The starting design was a 66-residue minibinder that lay against hemoglobin F-I from Urechis with two helices and a C-terminal tail.

Target sequence: MGLTTAQIKAIQDHWFLNIKGCLQAAADSIFFKYLTAYPGDLAFFHKFSSVPLYGLRSNPAYKAQTLTVINYLDKVVDALGGNAGALMKAKVPSHDAMGITPKHFGQLLKLVGGVFQEEFSADPTTVAAWGDAAGVLVAAMK

Starting design: MSLPELRVEAAELRKLLREMIASGRASDAEIDFYKDKLRETDAQIDELEAAEAAARGEDFDSWTPQ

Predicted structure:
């Protein structure tokens, strides 16, 4: 893992205090930013691919999907400095079967720091650490 | 404790920790004590939420689009 102890602590401390109690809201915001930036990727999500962007955040299938993502990320964040890369790599086969690649994961993960800064009280150190974490986690998937 | 009660406790512990850290008045030991209590509460919440998802036949952390 190419993250320093200080970067890992910044991510984990912020997550523990600000994200862990708000998992659904954080997941919805990250995915909404992602699908706003990459609207063609909505097609991957058959249960809500016909829902307009303005309706996504109230859509039950959307919320169920984003919750599974953040629940997995919670495990990944806990495993930073350990097997977080292996946890990310474990998701490659199921996503590859759908045409979802590590590049898509990178596009999602690169948005996390900004969402946390804008909506979840992340300081500049935490935001920078997420920028580095996105690169490290995606590299483990390749 | 029930899941609603655990969620209230976790929210109160987070509020307390944020206030303690922001004020700068609490010792590292006091902060660590409440962090540990919050970790325990979060673990119980996670266990119950995973059990509820399993009872409904739902994935808790699959990530993969359905």
């Amino acid at each position: 893992m190419g993250l320093t102890t200080a970067q890992i602590k910044a991510i984990q401390d912020h997550w523990f205090l600000n994200i862990k109690g708000c998992l659904q809201a954080a997941a919805d915001s990250i995915f909404f930013k992602y699908l706003t930036a990459y609207p063609g990727d909505l097609a991957f999500f058959h249960k809500f691919s016909s829902v307009p962007l303005y309706g996504l955040r109230s859509n039950p299938a959307y919320k169920a999907q984003t919750l599974t993502v953040i629940n997995y990320l919670d495990k990944v964040v806990d495993a930073l400095g350990g097997n977080a890369g292996a946890l990310m790599k474990a998701k490659v086969p199921s996503h590859d079967a759908m045409g979802i690649t590590p590049k898509h994961f990178g596009q999602l993960l690169k948005l996390v720091g900004g969402v946390f800064q804008e909506e979840f009280s992340a300081d500049p150190t935490t935001v920078a650490a997420w920028g580095d974490a996105a690169g490290v986690l995606v590299a483990a998937m390749k | 404790m029930s899941l609603p009660e655990l969620r209230v406790e976790a929210a109160e512990l987070r509020k307390l920790l944020r206030e303690m850290i922001a004020s700068g008045r609490a010792s590292d030991a006091e902060i660590d004590f409440y962090k540990d209590k919050l970790r325990e509460t979060d673990a119980q919440i996670d266990e119950l939420e995973a059990a509820e998802a399993a009872a409904r036949g739902e994935d808790f952390d699959s990530w993969t689009p359905q």

The binder's helices gathered around the target's Phe16, Leu17 and Lys20. Binder residues Lys35, Leu38 and Arg39 rested against Phe16, Arg14 and Arg18 hydrogen-bonded to the target's backbone, and Asp46 formed a salt bridge with Lys20. The tail, from Phe60 to Gln66, ran past the target's Asn71 and Lys75 and set Trp63 and Pro65 among largely nonpolar side chains.

All structures and binding outcomes here came from computation, and none was measured. Each mutant was made from, and compared with, the best design up to that point, called the working design.

## Mutant 1: P65S

With P65S, computed binding went down. The binder's Pro65 had nestled against the target's Phe45, Met98 and Ile100, and the serine mutant could not be placed on the target with confidence. A small polar side chain probably suited this greasy patch poorly, and the tail also lost the stiffness of the proline ring.

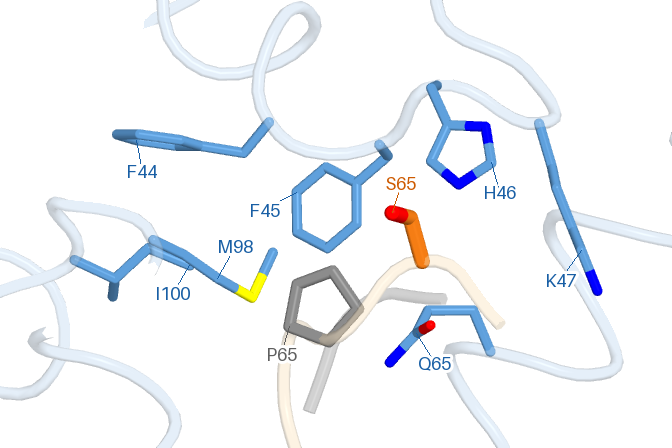
P65S near the target's Phe45, Met98 and Ile100, with the old side chain in gray, the new one in orange and target residues in blue. Only one of the repeated predictions is pictured each time, with dashes for its possible hydrogen bonds; some don't hold up in repeat predictions, and the text doesn't count them.

## Mutant 2: I21T + F60W

I21T + F60W scored below the working design. In the binder's first helix, Ile21 had only grazed the target's Leu17, and threonine made no lasting contact. In the tail, tryptophan kept the backbone hydrogen bond and packing that Phe60 had with the target's Asn71. These small differences did not explain the drop, and neither substitution could be blamed alone.

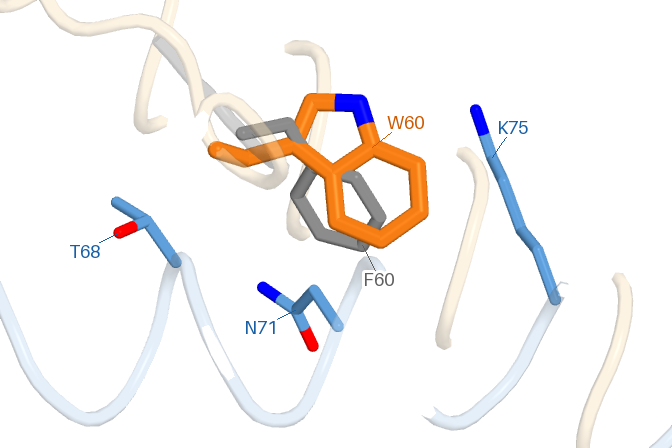
F60W beside the target's Thr68, Asn71 and Lys75.

## Mutant 3: W63P

W63P was predicted to be very harmful. The binder's Trp63 had sat among the target's Val69, Tyr72, Leu73, Met88, Lys91, His95 and Phe105, while hydrogen-bonding through backbone to Gln65 and Thr68. The mutant had no reliable docked arrangement. Proline is too small to fill such a pocket and lacks a backbone NH, so packing and hydrogen bonding may both have suffered.

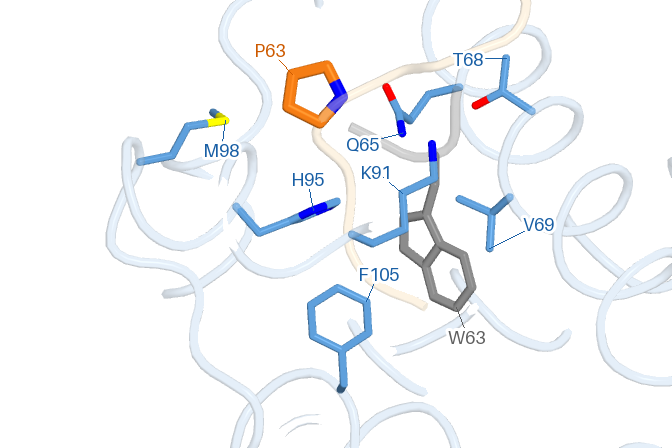
W63P laid onto the earlier design's pose, among target residues including Val69, His95 and Phe105.

## Mutant 4: P65A

The P65A mutant was expected to be a weaker binder. As with serine, the model gave no dependable pose in which to look for the old contacts with the target's Phe45, Met98 and Ile100. Alanine is nonpolar, so polarity could not be the whole story at this position. Both replacements lacked proline's ring, suggesting that its shape or rigidity mattered.

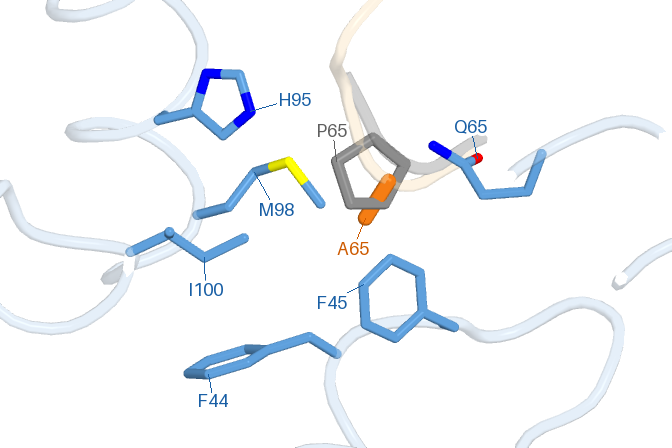
P65A with the target's Phe45, His95, Met98 and Ile100.

## Mutant 5: D61N

D61N left computed binding about the same, and it was not kept. Asparagine lay against the target's Asn71 and Tyr72 as the binder's Asp61 had, but gave up the salt bridge to Lys75. That charge pair apparently added little, as is common where water competes for both partners.

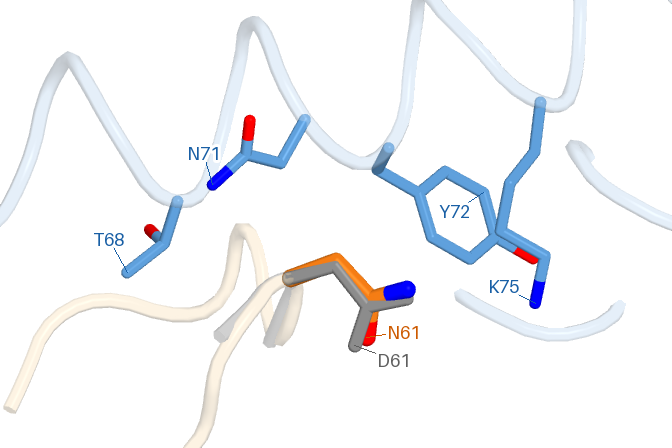
D61N next to the target's Asn71, Tyr72 and Lys75.

## Mutant 6: D42Q

D42Q was predicted to be harmless but no help, so the working design stood. In the binder's second helix, the longer glutamine kept aspartate's contact with the target's Lys20 and also reached Phe16. The binder's Arg14 and Arg18 settled against the target's Leu17, while its Lys35 left both Phe16 and the like-charged Lys9. These gains and losses may have cancelled.

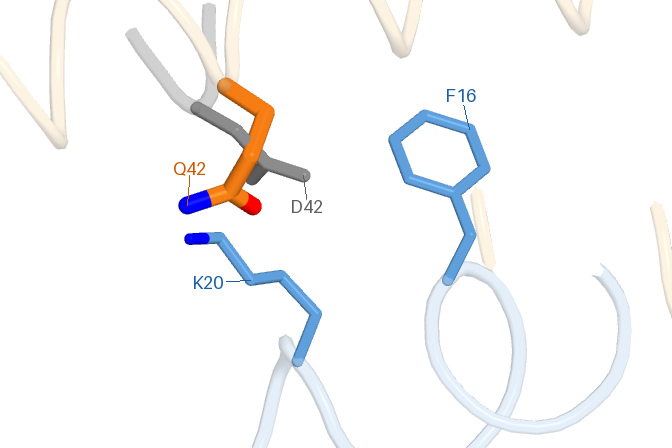
D42Q with the target's Phe16 and Lys20.

## Mutant 7: E47A + F60Y

Computed binding went up with E47A + F60Y, which became the working design. Position 47, in the binder's second helix, had no persistent contact with the target as either glutamate or alanine. Tyr60 met the target's Asn71 just as phenylalanine had, and the binder's Trp63 now also reached the target's Leu108. The tail may have seated a little differently, but this mutant alone could not apportion the credit.

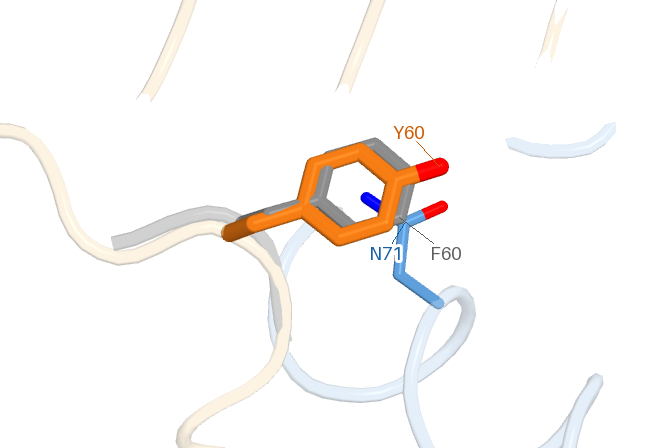
F60Y against the target's Asn71.

## Mutant 8: W63P

On the new background, W63P scored far below the working design. It removed the binder's indole ring from a pocket that now included the target's Leu108, and the pose again became uncertain. The newly adopted substitutions evidently could not make up for that loss.

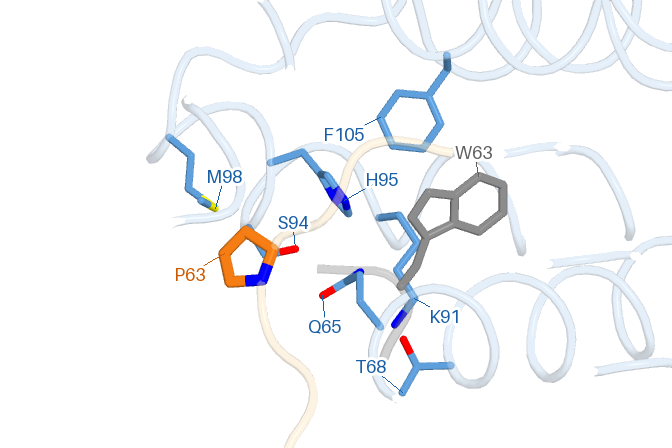
W63P laid onto the earlier design's pose, near the target's Thr68, Lys91, His95 and Phe105.

## Mutant 9: I31L

I31L was predicted to be helpful and was carried forward. Neither isoleucine nor leucine at this spot in the binder's second helix stayed in touch with the target. The one gain was distant, where the binder's Gln66 renewed a contact with the target's Lys47 that had lapsed. Leucine favors helices more than isoleucine does and may have steadied the fold, but the contacts offered no clear explanation.

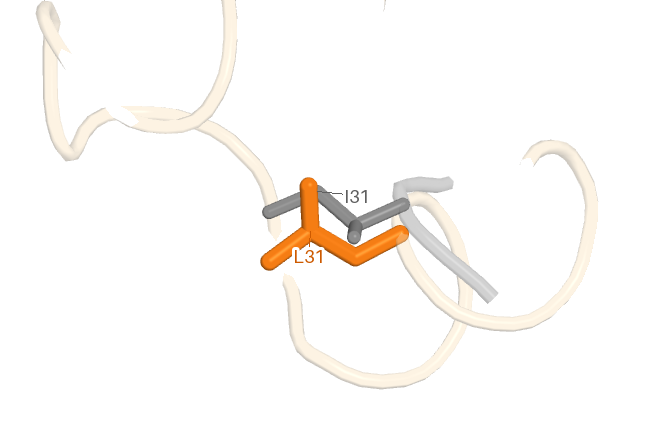
I31L, with no target residue close enough to be drawn.

## Mutant 10: K35I + L38M

K35I + L38M sent computed binding sharply down. Both positions in the binder's second helix still touched the target's Phe16, and the only contact lost was between the binder's Trp63 and the target's Leu108. That hardly accounted for so large a fall. A branched isoleucine or a flexible methionine may have fitted less well around Phe16, though their effects were not separated.

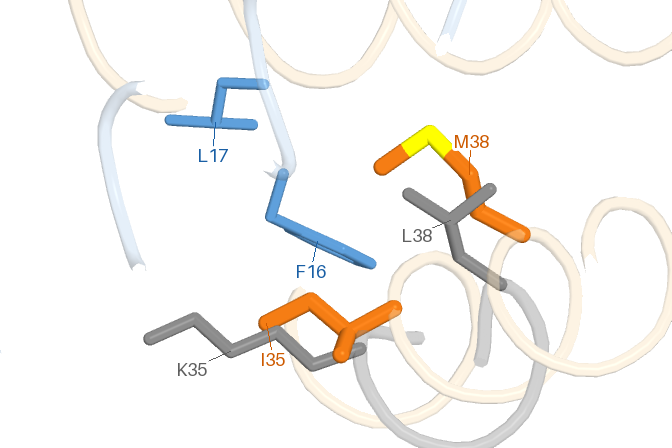
K35I + L38M by the target's Phe16 and Leu17.

## Mutant 11: W63P

Made once more, now alongside Leu31, W63P was expected to give a much weaker binder. With the binder's tryptophan gone from between the target's Val69, Tyr72, His95 and Phe105, no trustworthy pose emerged. The same result on each background pointed to Trp63 as an anchor for the whole complex.

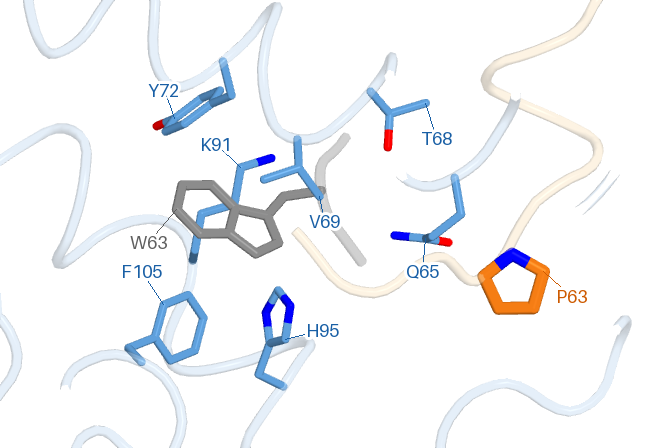
W63P laid onto the earlier design's pose, with the target's Val69, Tyr72, His95 and Phe105.

## Mutant 12: L17F + I21Y

The L17F + I21Y mutant scored well below the working design. The binder's Leu17 had touched the target's own Leu17, and phenylalanine extended that contact to Phe16, while Tyr21 lost isoleucine's faint touch. The binder's Arg39 came off Phe16, and its Asp61 gained a backbone hydrogen bond to the target's Lys91. The added aromatic bulk in the first helix may have disturbed how the helices sat, but either substitution could have been responsible.

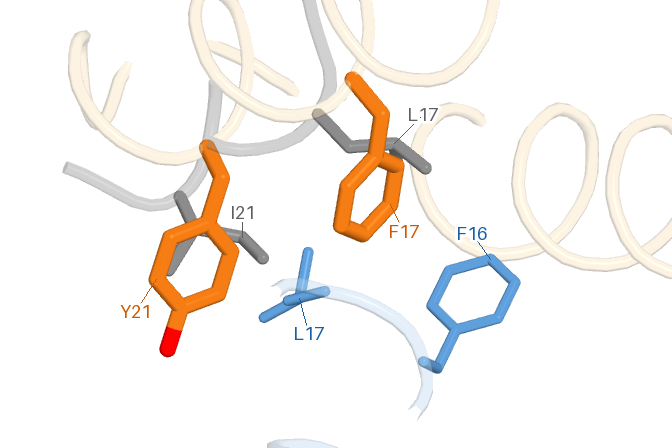
L17F + I21Y near the target's Phe16 and Leu17.

## Mutant 13: Y60F

The reversion Y60F was predicted to be harmful. Phenylalanine preserved the backbone hydrogen bond and packing with the target's Asn71, though the binder's Trp63 no longer reached the target's Leu108. This mutant isolated the tyrosine hydroxyl and suggested that F60Y had contributed to the earlier gain. No hydrogen bond from that hydroxyl to the target appeared, so why it helped remained unclear.

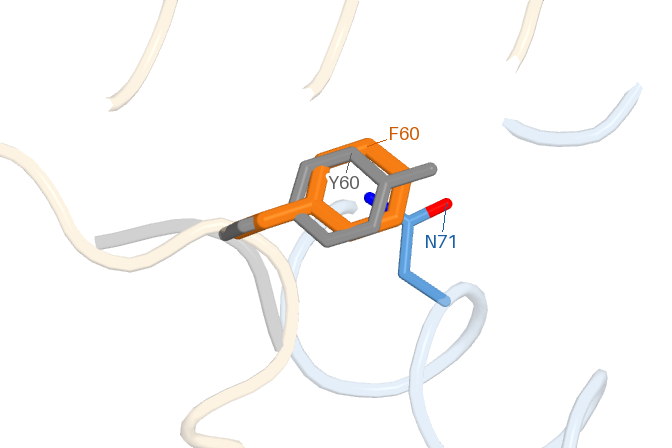
Y60F beside the target's Asn71.

## Mutant 14: Q66S

Q66S scored about level with the working design and was not adopted. At the binder's last residue, glutamine's packing against the target's Lys47 gave way to a hydrogen bond from serine, and the binder's Trp63 lost touch with the target's Leu108. The chain end seemed to accept either polar side chain.

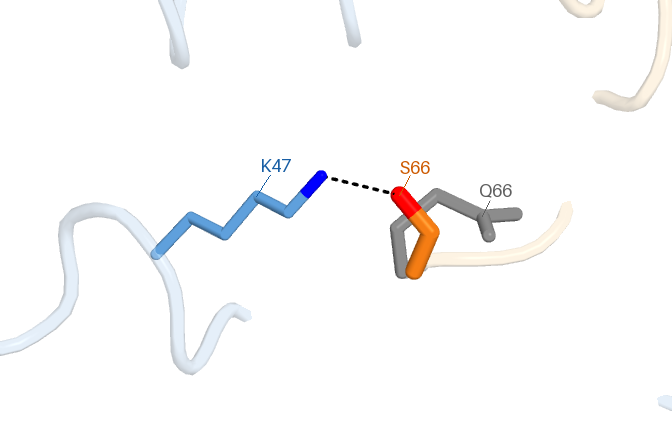
Q66S with the target's Lys47.

## Mutant 15: D46Y + W63H

Computed binding went down steeply with D46Y + W63H. The binder's Asp46 had paired with the target's Lys20 while lying near the like-charged Asp74, and Trp63 had filled the nonpolar pocket. Neither new side chain could be located reliably against the target. Histidine is smaller and more polar than tryptophan, which made it the likelier cause given the W63P results, but Tyr46 may have contributed.

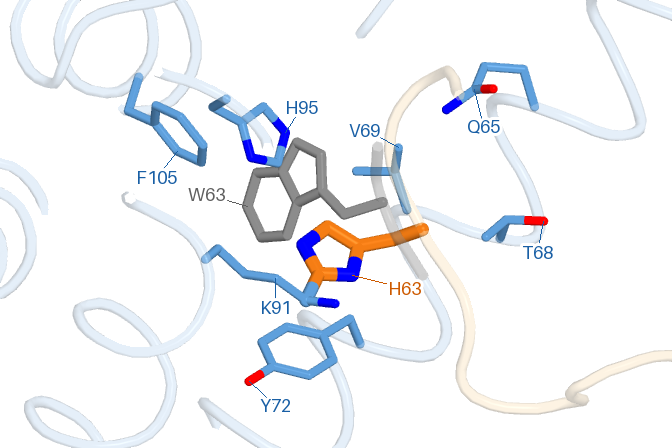
W63H among the target's Val69, Tyr72, His95 and Phe105.

## Mutant 16: R14S + D61S

R14S + D61S was expected to make a far weaker binder, and its position on the target was left in doubt. The binder's Arg14 had hydrogen-bonded to the backbone of the target's Phe16 and lain along Lys20 and Gly21, a reach serine cannot match. Asp61 had touched the target's Asn71, Tyr72 and Lys75. Since D61N had been tolerated, the lost negative charge was an unlikely cause, leaving the missing arginine, the shorter side chain at 61, or both.

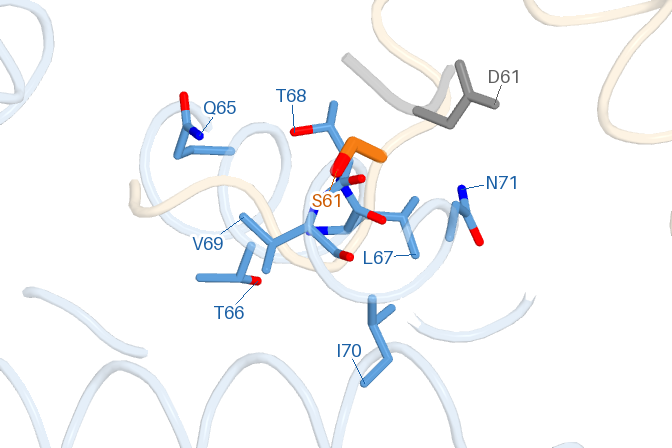
D61S laid onto the earlier design's pose, near the target's Thr68, Val69 and Asn71.

## Mutant 17: A50R

A50R scored above the working design and replaced it. Alanine, in the binder's second helix, had not engaged the target, and arginine only brushed the target's Lys75, a like charge. Arginine may instead have steadied the acidic stretch of helix around it, although the contacts did not show this. The binder's Trp63 lost its contact with the target's Leu108 despite the improvement, so that contact was a poor guide to the outcomes.

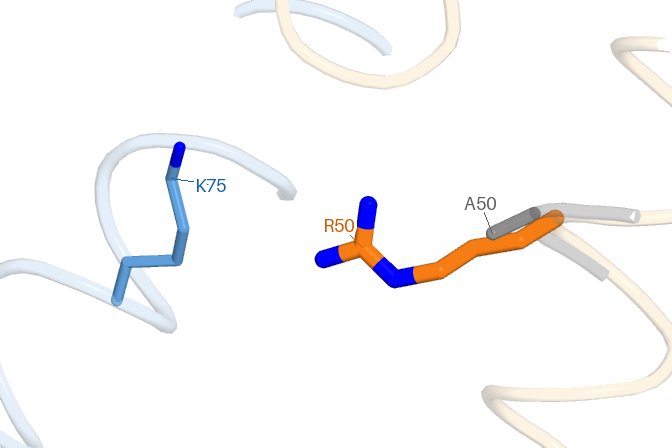
A50R near the target's Lys75.

## Mutant 18: L38I + D59Y

With L38I + D59Y, computed binding went down. Isoleucine stayed against the target's Phe16, and tyrosine in the tail skimmed the target's Thr68 as lightly as aspartate had. The binder's Arg18 gained a contact with the target's Leu17. Branching near the backbone may have suited helical position 38 less well, but the contacts did not settle which substitution was at fault.

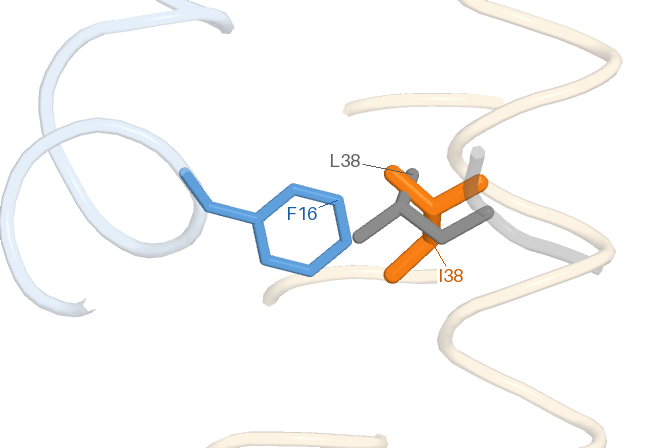
L38I against the target's Phe16.

## The final design

The best design overall was mutant 17, which carried I31L + E47A + A50R + F60Y. It was expected to be a much stronger binder than the start, and its interface was modelled with confidence.

Final design: MSLPELRVEAAELRKLLREMIASGRASDAELDFYKDKLRETDAQIDALERAEAAARGEDYDSWTPQ

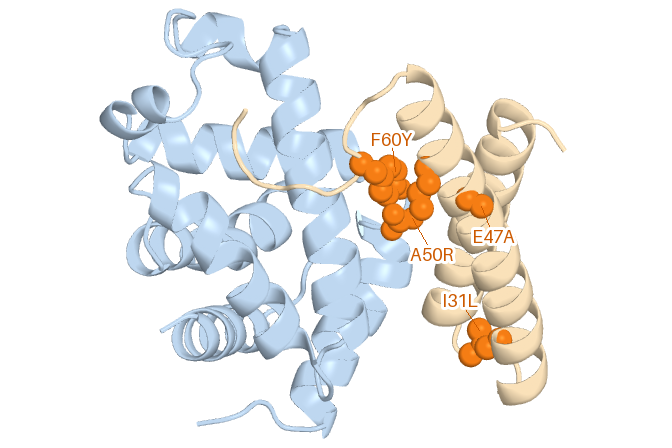
The whole final complex, with the target in pale blue, the binder in pale orange and the side chains that differ from the start as orange spheres.

## What the target wanted

Above all, the predictions favored a large aromatic side chain, tryptophan, at binder position 63, in the pocket lined by the target's Val69, Tyr72, Leu73, His95 and Phe105. They also favored Pro65 against the target's Phe45, Met98 and Ile100, and tyrosine over phenylalanine at 60, beside the target's Asn71. The binder's Asp61, Asp42 and Gln66 each accepted another polar residue without predicted gain.

At the target's Phe16, Leu17 and Lys20, the predictions favored keeping the binder's long Arg14 and Lys35 and its leucines at 17 and 38, though these were only ever changed in pairs of substitutions. The binder's Leu31 and Arg50 raised computed binding with little or no direct contact, so positions away from the interface also deserved attention. The changes to avoid were shrinking Trp63, replacing Pro65 with a small residue and, less certainly, adding aromatic bulk at binder positions 17 and 21.